# Nanobody substitutions against a FIMAH domain-containing protein

The target is a FIMAH domain-containing protein from *Acrocarpospora corrugata*.

Target sequence: MQTVQTVKFSLWTSTDEISALIDRFKAERKLTPAAAVKLQVRSARVMVSEDKGRERDKKKIVKKLERFVEAVNDPKIVSDAQIKATLLRDANALIVENGGTPEN

Starting nanobody, numbered sequentially along the chain: QVQLQESGGGLVQAGGSLRLSCAASGSTFSDLNFGWYRQAPGKEREFVAAIIFIGRTNYADSVKGRFTISRDNAKNTVYLQMNSLKPEDTAVYYCAVITDRKDEASYWGQGTQVTVSS

Co-folded model of the target and the binder:
Amino acid sequence: MQTVQTVKFSLWTSTDEISALIDRFKAERKLTPAAAVKLQVRSARVMVSEDKGRERDKKKIVKKLERFVEAVNDPKIVSDAQIKATLLRDANALIVENGGTPEN
Amino acid sequence: QVQLQESGGGLVQAGGSLRLSCAASGSTFSDLNFGWYRQAPGKEREFVAAIIFIGRTNYADSVKGRFTISRDNAKNTVYLQMNSLKPEDTAVYYCAVITDRKDEASYWGQGTQVTVSS
């Protein structure tokens, strides 16, 4: 049996997983290509920050995650409530992991 | 602050090809995200294609497979290669910076006319 940590890790704990969700929702036509771009830009900024300084500047990573959350909360970008909840859950988990306070 | 200047528009027959260029100045080009948008008379401006700073691309369904967006960081230029053009592609095409901040202003070019005759 897998540990609880293994199950938690498989439930979208990285920016790679967020990027995969955006790609999947676009492929399922639940995000327009234009909306997907806005989310992809913001998730890519987080991913690049993680690569450069894994433990270096958690405040910078949180700020970029907050910009991602702002885009998810824009109904012009994400109108489906279930997609919004899924993306917010994963983004807020990363905010907490990096020492930030999740936005509701 | 970014300035964008489009070029390469014109009149082309259906089935033809055209390449649009967007020269960018005033900021670090390689950090920017770019999009092409178009507006036909009496219609809202619509998304055509985007290329983000890490090189990923996205296309509107109506142009996928026919249009290709690219960037040349050495020339600070974004391109839109348009193949298999149709009369419904007739529009003013705009290059824009796609912002990744809520409060950051978008930057737009002045537009270039593309007319596809049948």
């Amino acid at each position: 049996m897998q540990t609880v940590q293994t199950v938690k890790f498989s439930l979208w704990t990285s920016t790679d997983e967020i990027s995969a969700l955006i790609d999947r929702f676009k492929a399922e036509r639940k995000l327009t290509p234009a909306a997907a771009v806005k989310l992809q830009v913001r998730s890519a900024r987080v991913m690049v920050s993680e690569d450069k300084g894994r433990e270096r500047d958690k405040k910078k990573i949180v700020k970029k995650l907050e910009r991602f959350v702002e885009a998810v909360n824009d109904p012009k970008i994400v109108s489906d409530a279930q997609i919004k909840a899924t993306l917010l859950r994963d983004a807020n988990a990363l905010i907490v992991e990096n020492g930030g306070t999740p936005e509701n | 602050q970014v300035q964008l200047q489009e070029s390469g528009g014109g009149l082309v027959q259906a089935g033809g090809s055209l390449r649009l260029s967007c020269a960018a100045s005033g900021s670090t080009f390689s950090d920017l995200n770019f999009g092409w948008y178009r507006q036909a008379p009496g219609k809202e401006r619509e998304f055509v294609a985007a290329i983000i700073f890490i090189g990923r691309t996205n296309y509107a369904d109506s142009v996928k497979g026919r249009f290709t967006i690219s960037r040349d960081n050495a020339k600070n230029t974004v391109y839109l290669q348009m193949n298999s053009l149709k009369p419904e592609d007739t529009a003013v095409y705009y290059c824009a910076v796609i912002t990744d901040r809520k409060d950051e202003a978008s930057y737009w070019g002045q537009g270039t006319q593309v007319t596809v005759s049948s």

All structures and binding effects described here are computed, and none has been measured.

## N33Q

Due to N33Q in the binder's CDR1, the predicted interaction is undermined. Q33 packs against target V41 as N33 does, but hydrogen bonds from binder D31 to target R45 and binder N58 to target Q40 disappear. Although other contacts form, the longer amide may unsettle its surroundings.

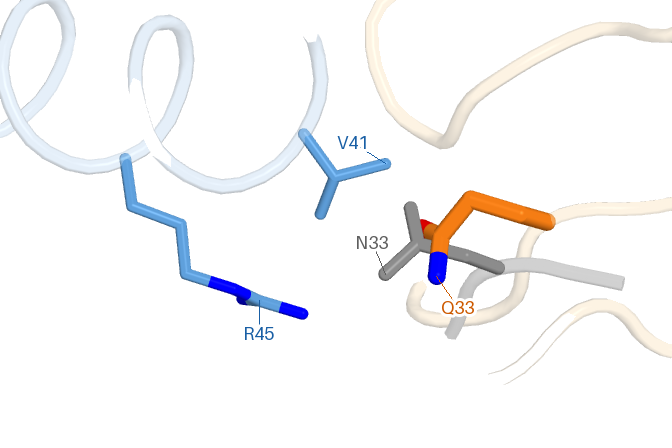
N33Q near target V41 and R45, with the old side chain gray, the new one orange and target residues blue. Here and below, any dashes link polar atoms that lie close in one sampled model; only those that persist from model to model count as bonds in the text.

## F53S+D100E+R101D

Following F53S+D100E+R101D, the modelled complex is less stable. In CDR3, E100 forms salt bridges with target R45 and R67, while D101 only grazes R67. In CDR2, serine gives up the packing of F53 against target A44, R45 and V48. That loss may outweigh the better charge pairing, though the effects are not separated here.

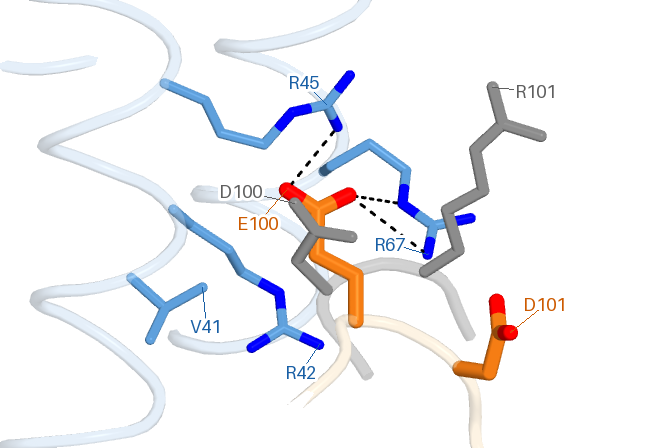
D100E and R101D with target V41, R42, R45 and R67.

## R101D

With R101D alone, predicted affinity stays about level with the starting design. A like-charge encounter with target R67 becomes a salt bridge. However, binder R56 switches from target D23 to D16, and binder N58 loses its bond to target Q40, possibly offsetting the gain. The substitution is not kept.

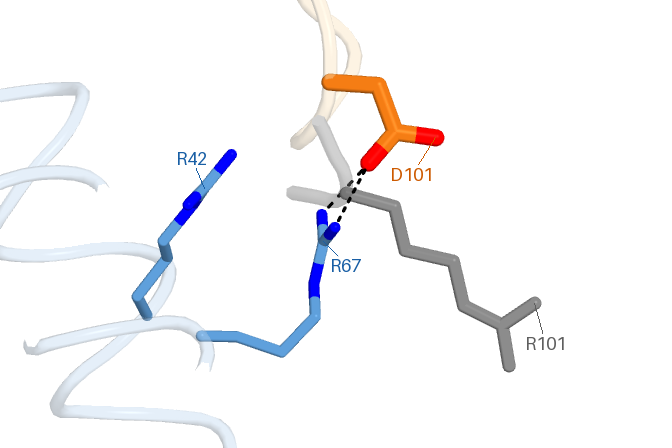
R101D with target R42 and R67.

## T99R

Due to T99R in CDR3, the predicted interaction is severely undermined, and no reliable binding pose emerges. The original threonine only brushes target R42. A bulky cation may be repelled there or may distort the loop, but neither explanation can be checked without a pose.

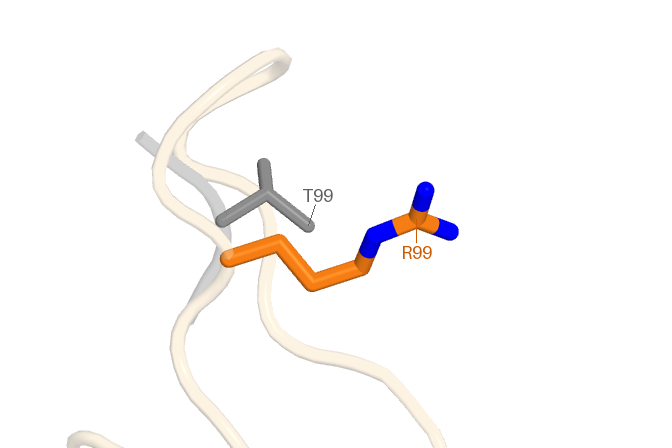
T99R, with no target residue close enough to be drawn.

## F53L

Following F53L, the modelled complex is about equally stable. Leucine keeps the packing against target R45 and V48 but loses A44, while binder I54 gains contact with target M47. A sizeable hydrophobic side chain appears sufficient here, even without a ring. The best design so far retains F53.

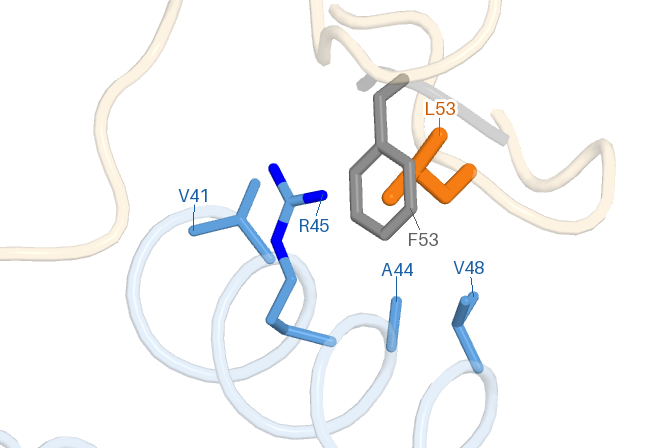
F53L with target V41, A44, R45 and V48.

## I52V+I54T+R101S

For I52V+I54T+R101S, predicted affinity falls far below the starting design, with no dependable pose. Originally, CDR2 residue I52 packs against target Q40 and V41, I54 against A44, and R101 against R67. Shrinking all three may remove too much contact surface, but no single substitution can be blamed.

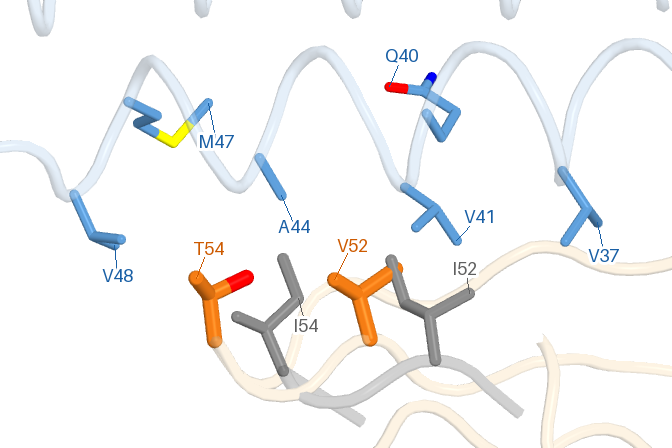
I52V and I54T with target V37, Q40, V41, A44, M47 and V48.

## N58L

Due to N58L in CDR2, the predicted interaction is reinforced. Leucine gives up hydrogen bonds to target K26 and Q40, keeps contact with V37 and adds A36. Covering this nonpolar helical patch is probably worth more than polar bonds that compete with water. This mutant becomes the best design so far.

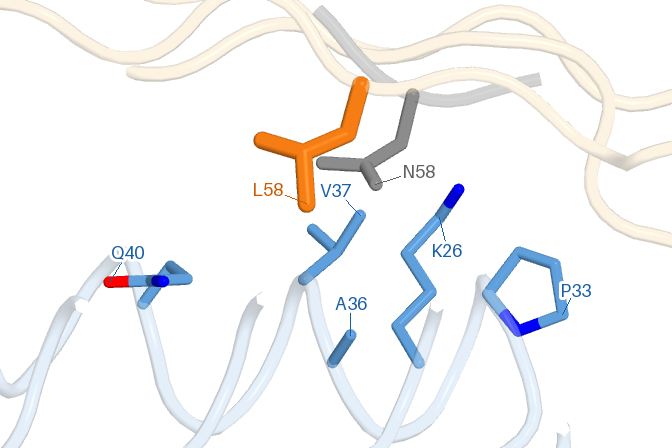
N58L with target K26, P33, A36, V37 and Q40.

## D100N

Following D100N, the modelled complex is much less stable and has no trustworthy pose. Binder D100 packs against target V41 and R45 and forms a salt bridge with the latter. Because asparagine is similar in size but neutral, the result suggests that the negative charge matters.

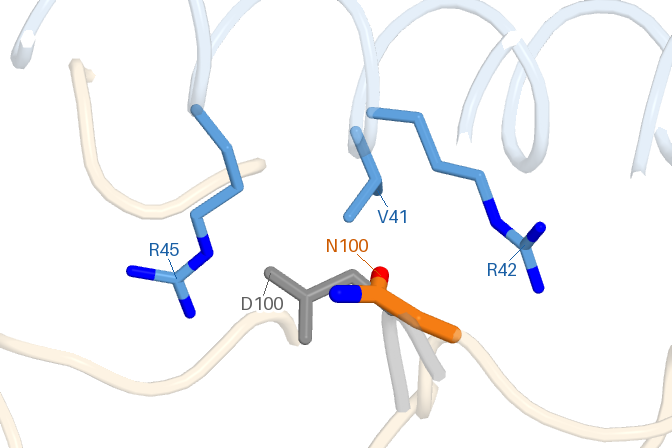
D100N with target V41, R42 and R45.

## I54T+R101Y+K102R

With I54T+R101Y+K102R, predicted affinity improves over the N58L design. Y101 packs against target R67 without the former like-charge pairing, plausibly because an aromatic ring suits an arginine neighbour. T54 touches target A44 more lightly than isoleucine does, and R102, like the lysine, only skims target R42. Their individual contributions are unresolved here, and all three join N58L in the best design so far.

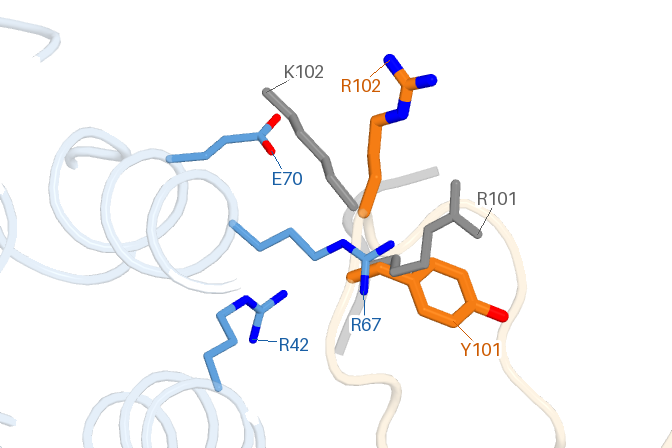
R101Y and K102R with target R42, R67 and E70.

## F53S

Due to F53S alone, the predicted interaction is strongly undermined. Packing against target A44, R45 and V48 dwindles to a faint touch on A44. Binder I52 also loses target V41, and binder D31 loses its bond to R45. Given that leucine is tolerated, position 53 appears to need hydrophobic bulk.

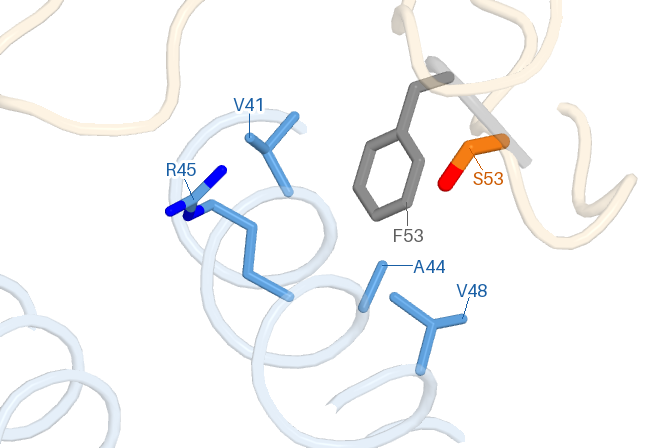
F53S with target V41, A44, R45 and V48.

## T54D

Following T54D, the modelled complex is less stable. Threonine lightly touches target A44 and V48, whereas aspartate grazes only A44, and binder R56 loses its salt bridge to target D23. An unpaired charge beside nonpolar residues is probably unfavorable.

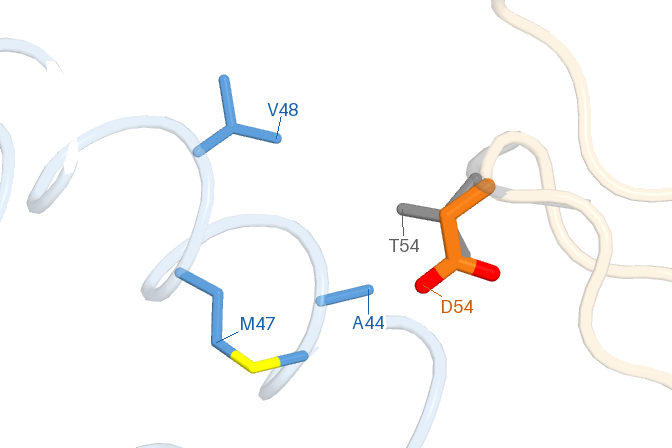
T54D with target A44, M47 and V48.

## T54V+R56T+Y59F

For T54V+R56T+Y59F, all in CDR2, predicted affinity drops far below the best design so far. V54 packs against target A44, but T56 loses the arginine's hydrogen bonds to target S19 and Q40 and its salt bridge to D23. Position 59 also loses its backbone hydrogen bond to target K26. The lost R56 network is a plausible cause, although it is not tested alone.

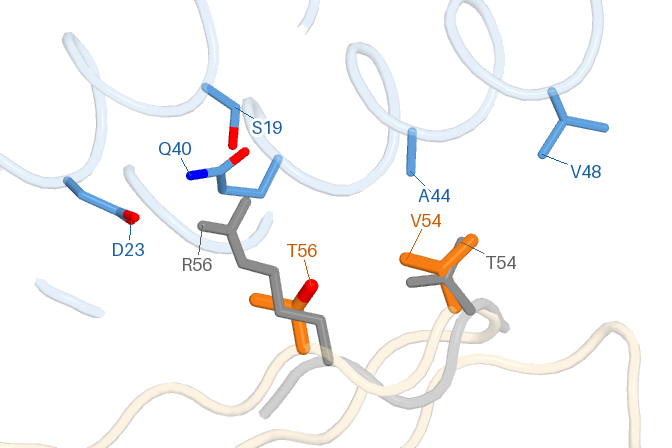
R56T and T54V with target S19, D23, Q40, A44 and V48.

## N33T+D100E+Y101D

Due to N33T+D100E+Y101D, the predicted interaction is undermined. T33 still packs against target V41, E100 keeps the salt bridge to R45 and adds backbone hydrogen bonds involving R42 and R67, and D101 pairs with R67 in place of the tyrosine packing. These seemingly favorable contacts do not explain the decline.

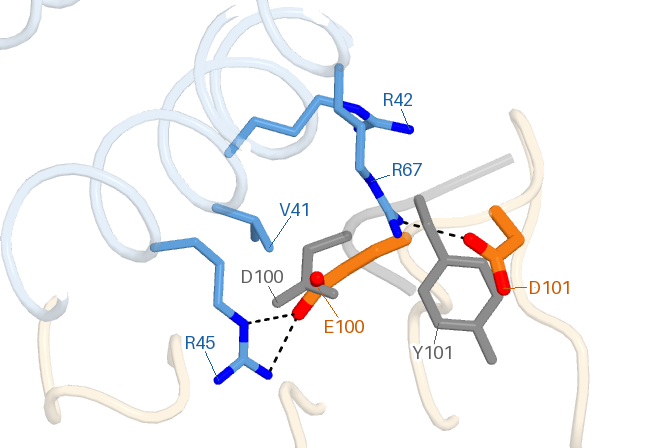
D100E and Y101D with target V41, R42, R45 and R67.

## L58N+D100E+Y101D

Following L58N+D100E+Y101D, the modelled complex is less stable. N58 regains a hydrogen bond to target K26 but leaves A36. E100 preserves the salt bridge to target R45, while D101 makes only glancing contact with R42 and R67. The decline fits the earlier preference for L58, though the CDR3 substitutions may contribute.

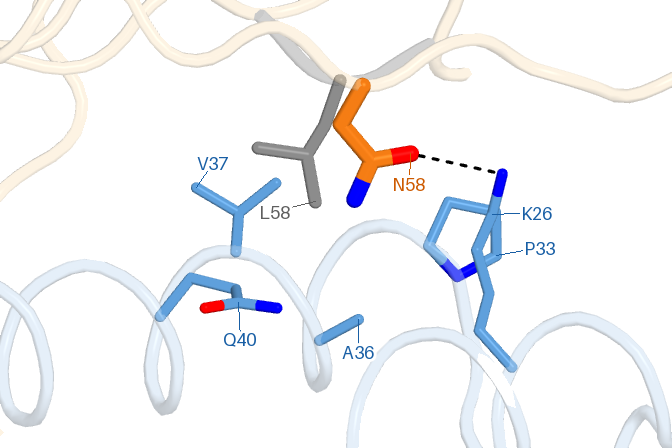
L58N with target K26, P33, A36, V37 and Q40.

## T54I

With the reversion T54I, predicted affinity is diminished relative to the best design so far. Isoleucine restores packing against target A44, so the contacts offer no explanation. This mutant does isolate a benefit of T54 in this background, perhaps because a small, neutral, polar residue suits the interface edge.

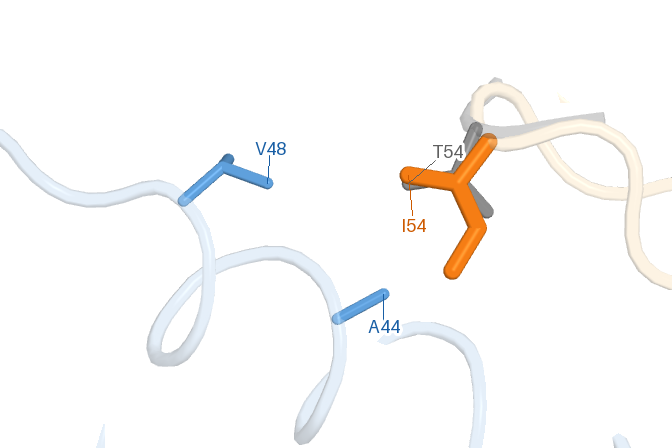
T54I with target A44 and V48.

## D31G

Due to D31G in CDR1, the predicted interaction is undermined. The backbone hydrogen bond to target R45 survives, so the contacts leave the result unexplained. Glycine may loosen the loop or remove a longer-range attraction to that arginine.

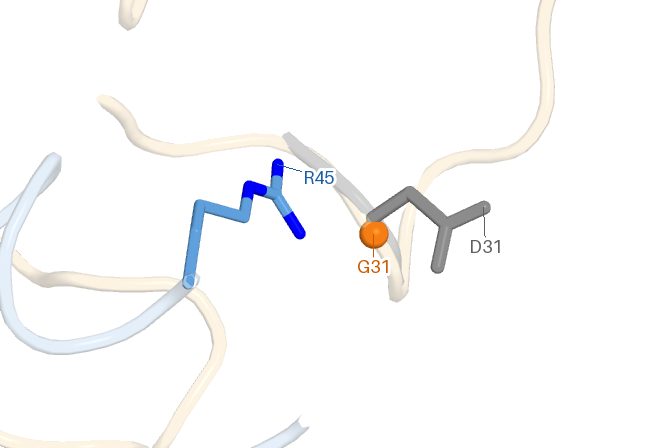
D31G with target R45.

## L58N+Y101R+R102Y

Following L58N+Y101R+R102Y, the modelled complex is far less stable. N58 again trades packing against target A36 for a hydrogen bond to K26. R101 puts a positive charge back beside target R67, and Y102 packs against target E70. Reduced hydrophobic coverage and renewed repulsion may both contribute, while the effect of Y102 is unknown.

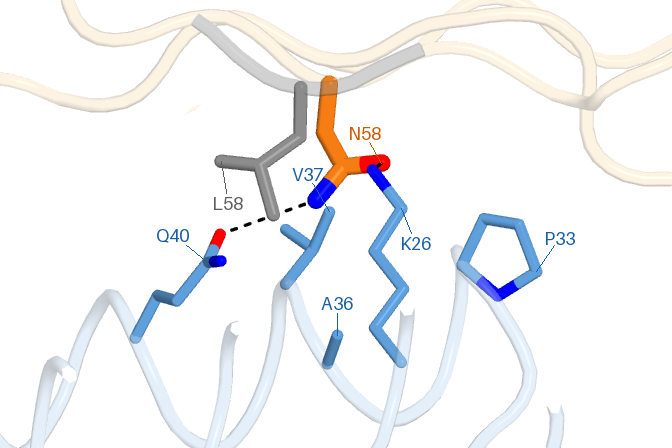
L58N with target K26, P33, A36, V37 and Q40.

## Final design and target preferences

The best design overall carries I54T+N58L+R101Y+K102R. It is predicted to bind better than the starting nanobody, and its interface is modelled with moderate confidence.

Final sequence: QVQLQESGGGLVQAGGSLRLSCAASGSTFSDLNFGWYRQAPGKEREFVAAIIFTGRTLYADSVKGRFTISRDNAKNTVYLQMNSLKPEDTAVYYCAVITDYRDEASYWGQGTQVTVSS

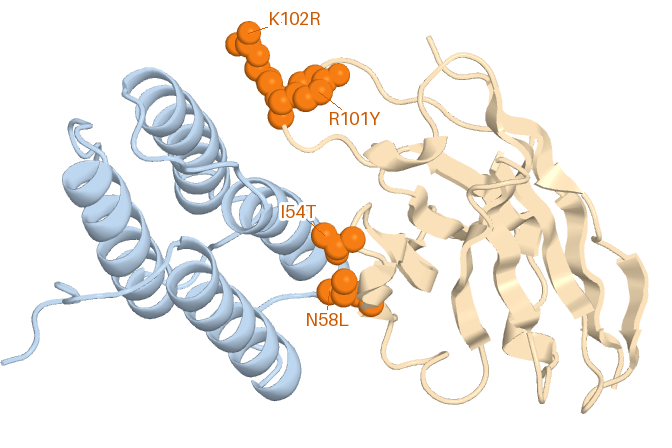
The final complex, with the target pale blue, the binder pale orange and side chains that differ from the start shown as orange spheres.

The predictions favor hydrophobic coverage of the target helix from P33 to V48. Binder F47, A50, L58 and I98 gather around target V37, binder N33 and I52 meet V41, and F53 covers A44, R45 and V48. Position 58 does better with leucine than asparagine, position 53 needs a large nonpolar side chain, and position 54 prefers threonine to isoleucine or aspartate.

Around this core, the models favor an acid at binder position 100, facing target R45, and retention of D31. Binder R56 and D61 pair with target D23 and R29, and Y59 bonds to K26 through its backbone, although none is tested alone. Y101 lies against target R67, with its separate benefit unproven.

The predictions argue against serine at binder position 53, neutralizing D100, arginine at 99, glutamine at 33 and glycine at 31. Extra salt bridges or closer packing do not by themselves ensure better predicted binding.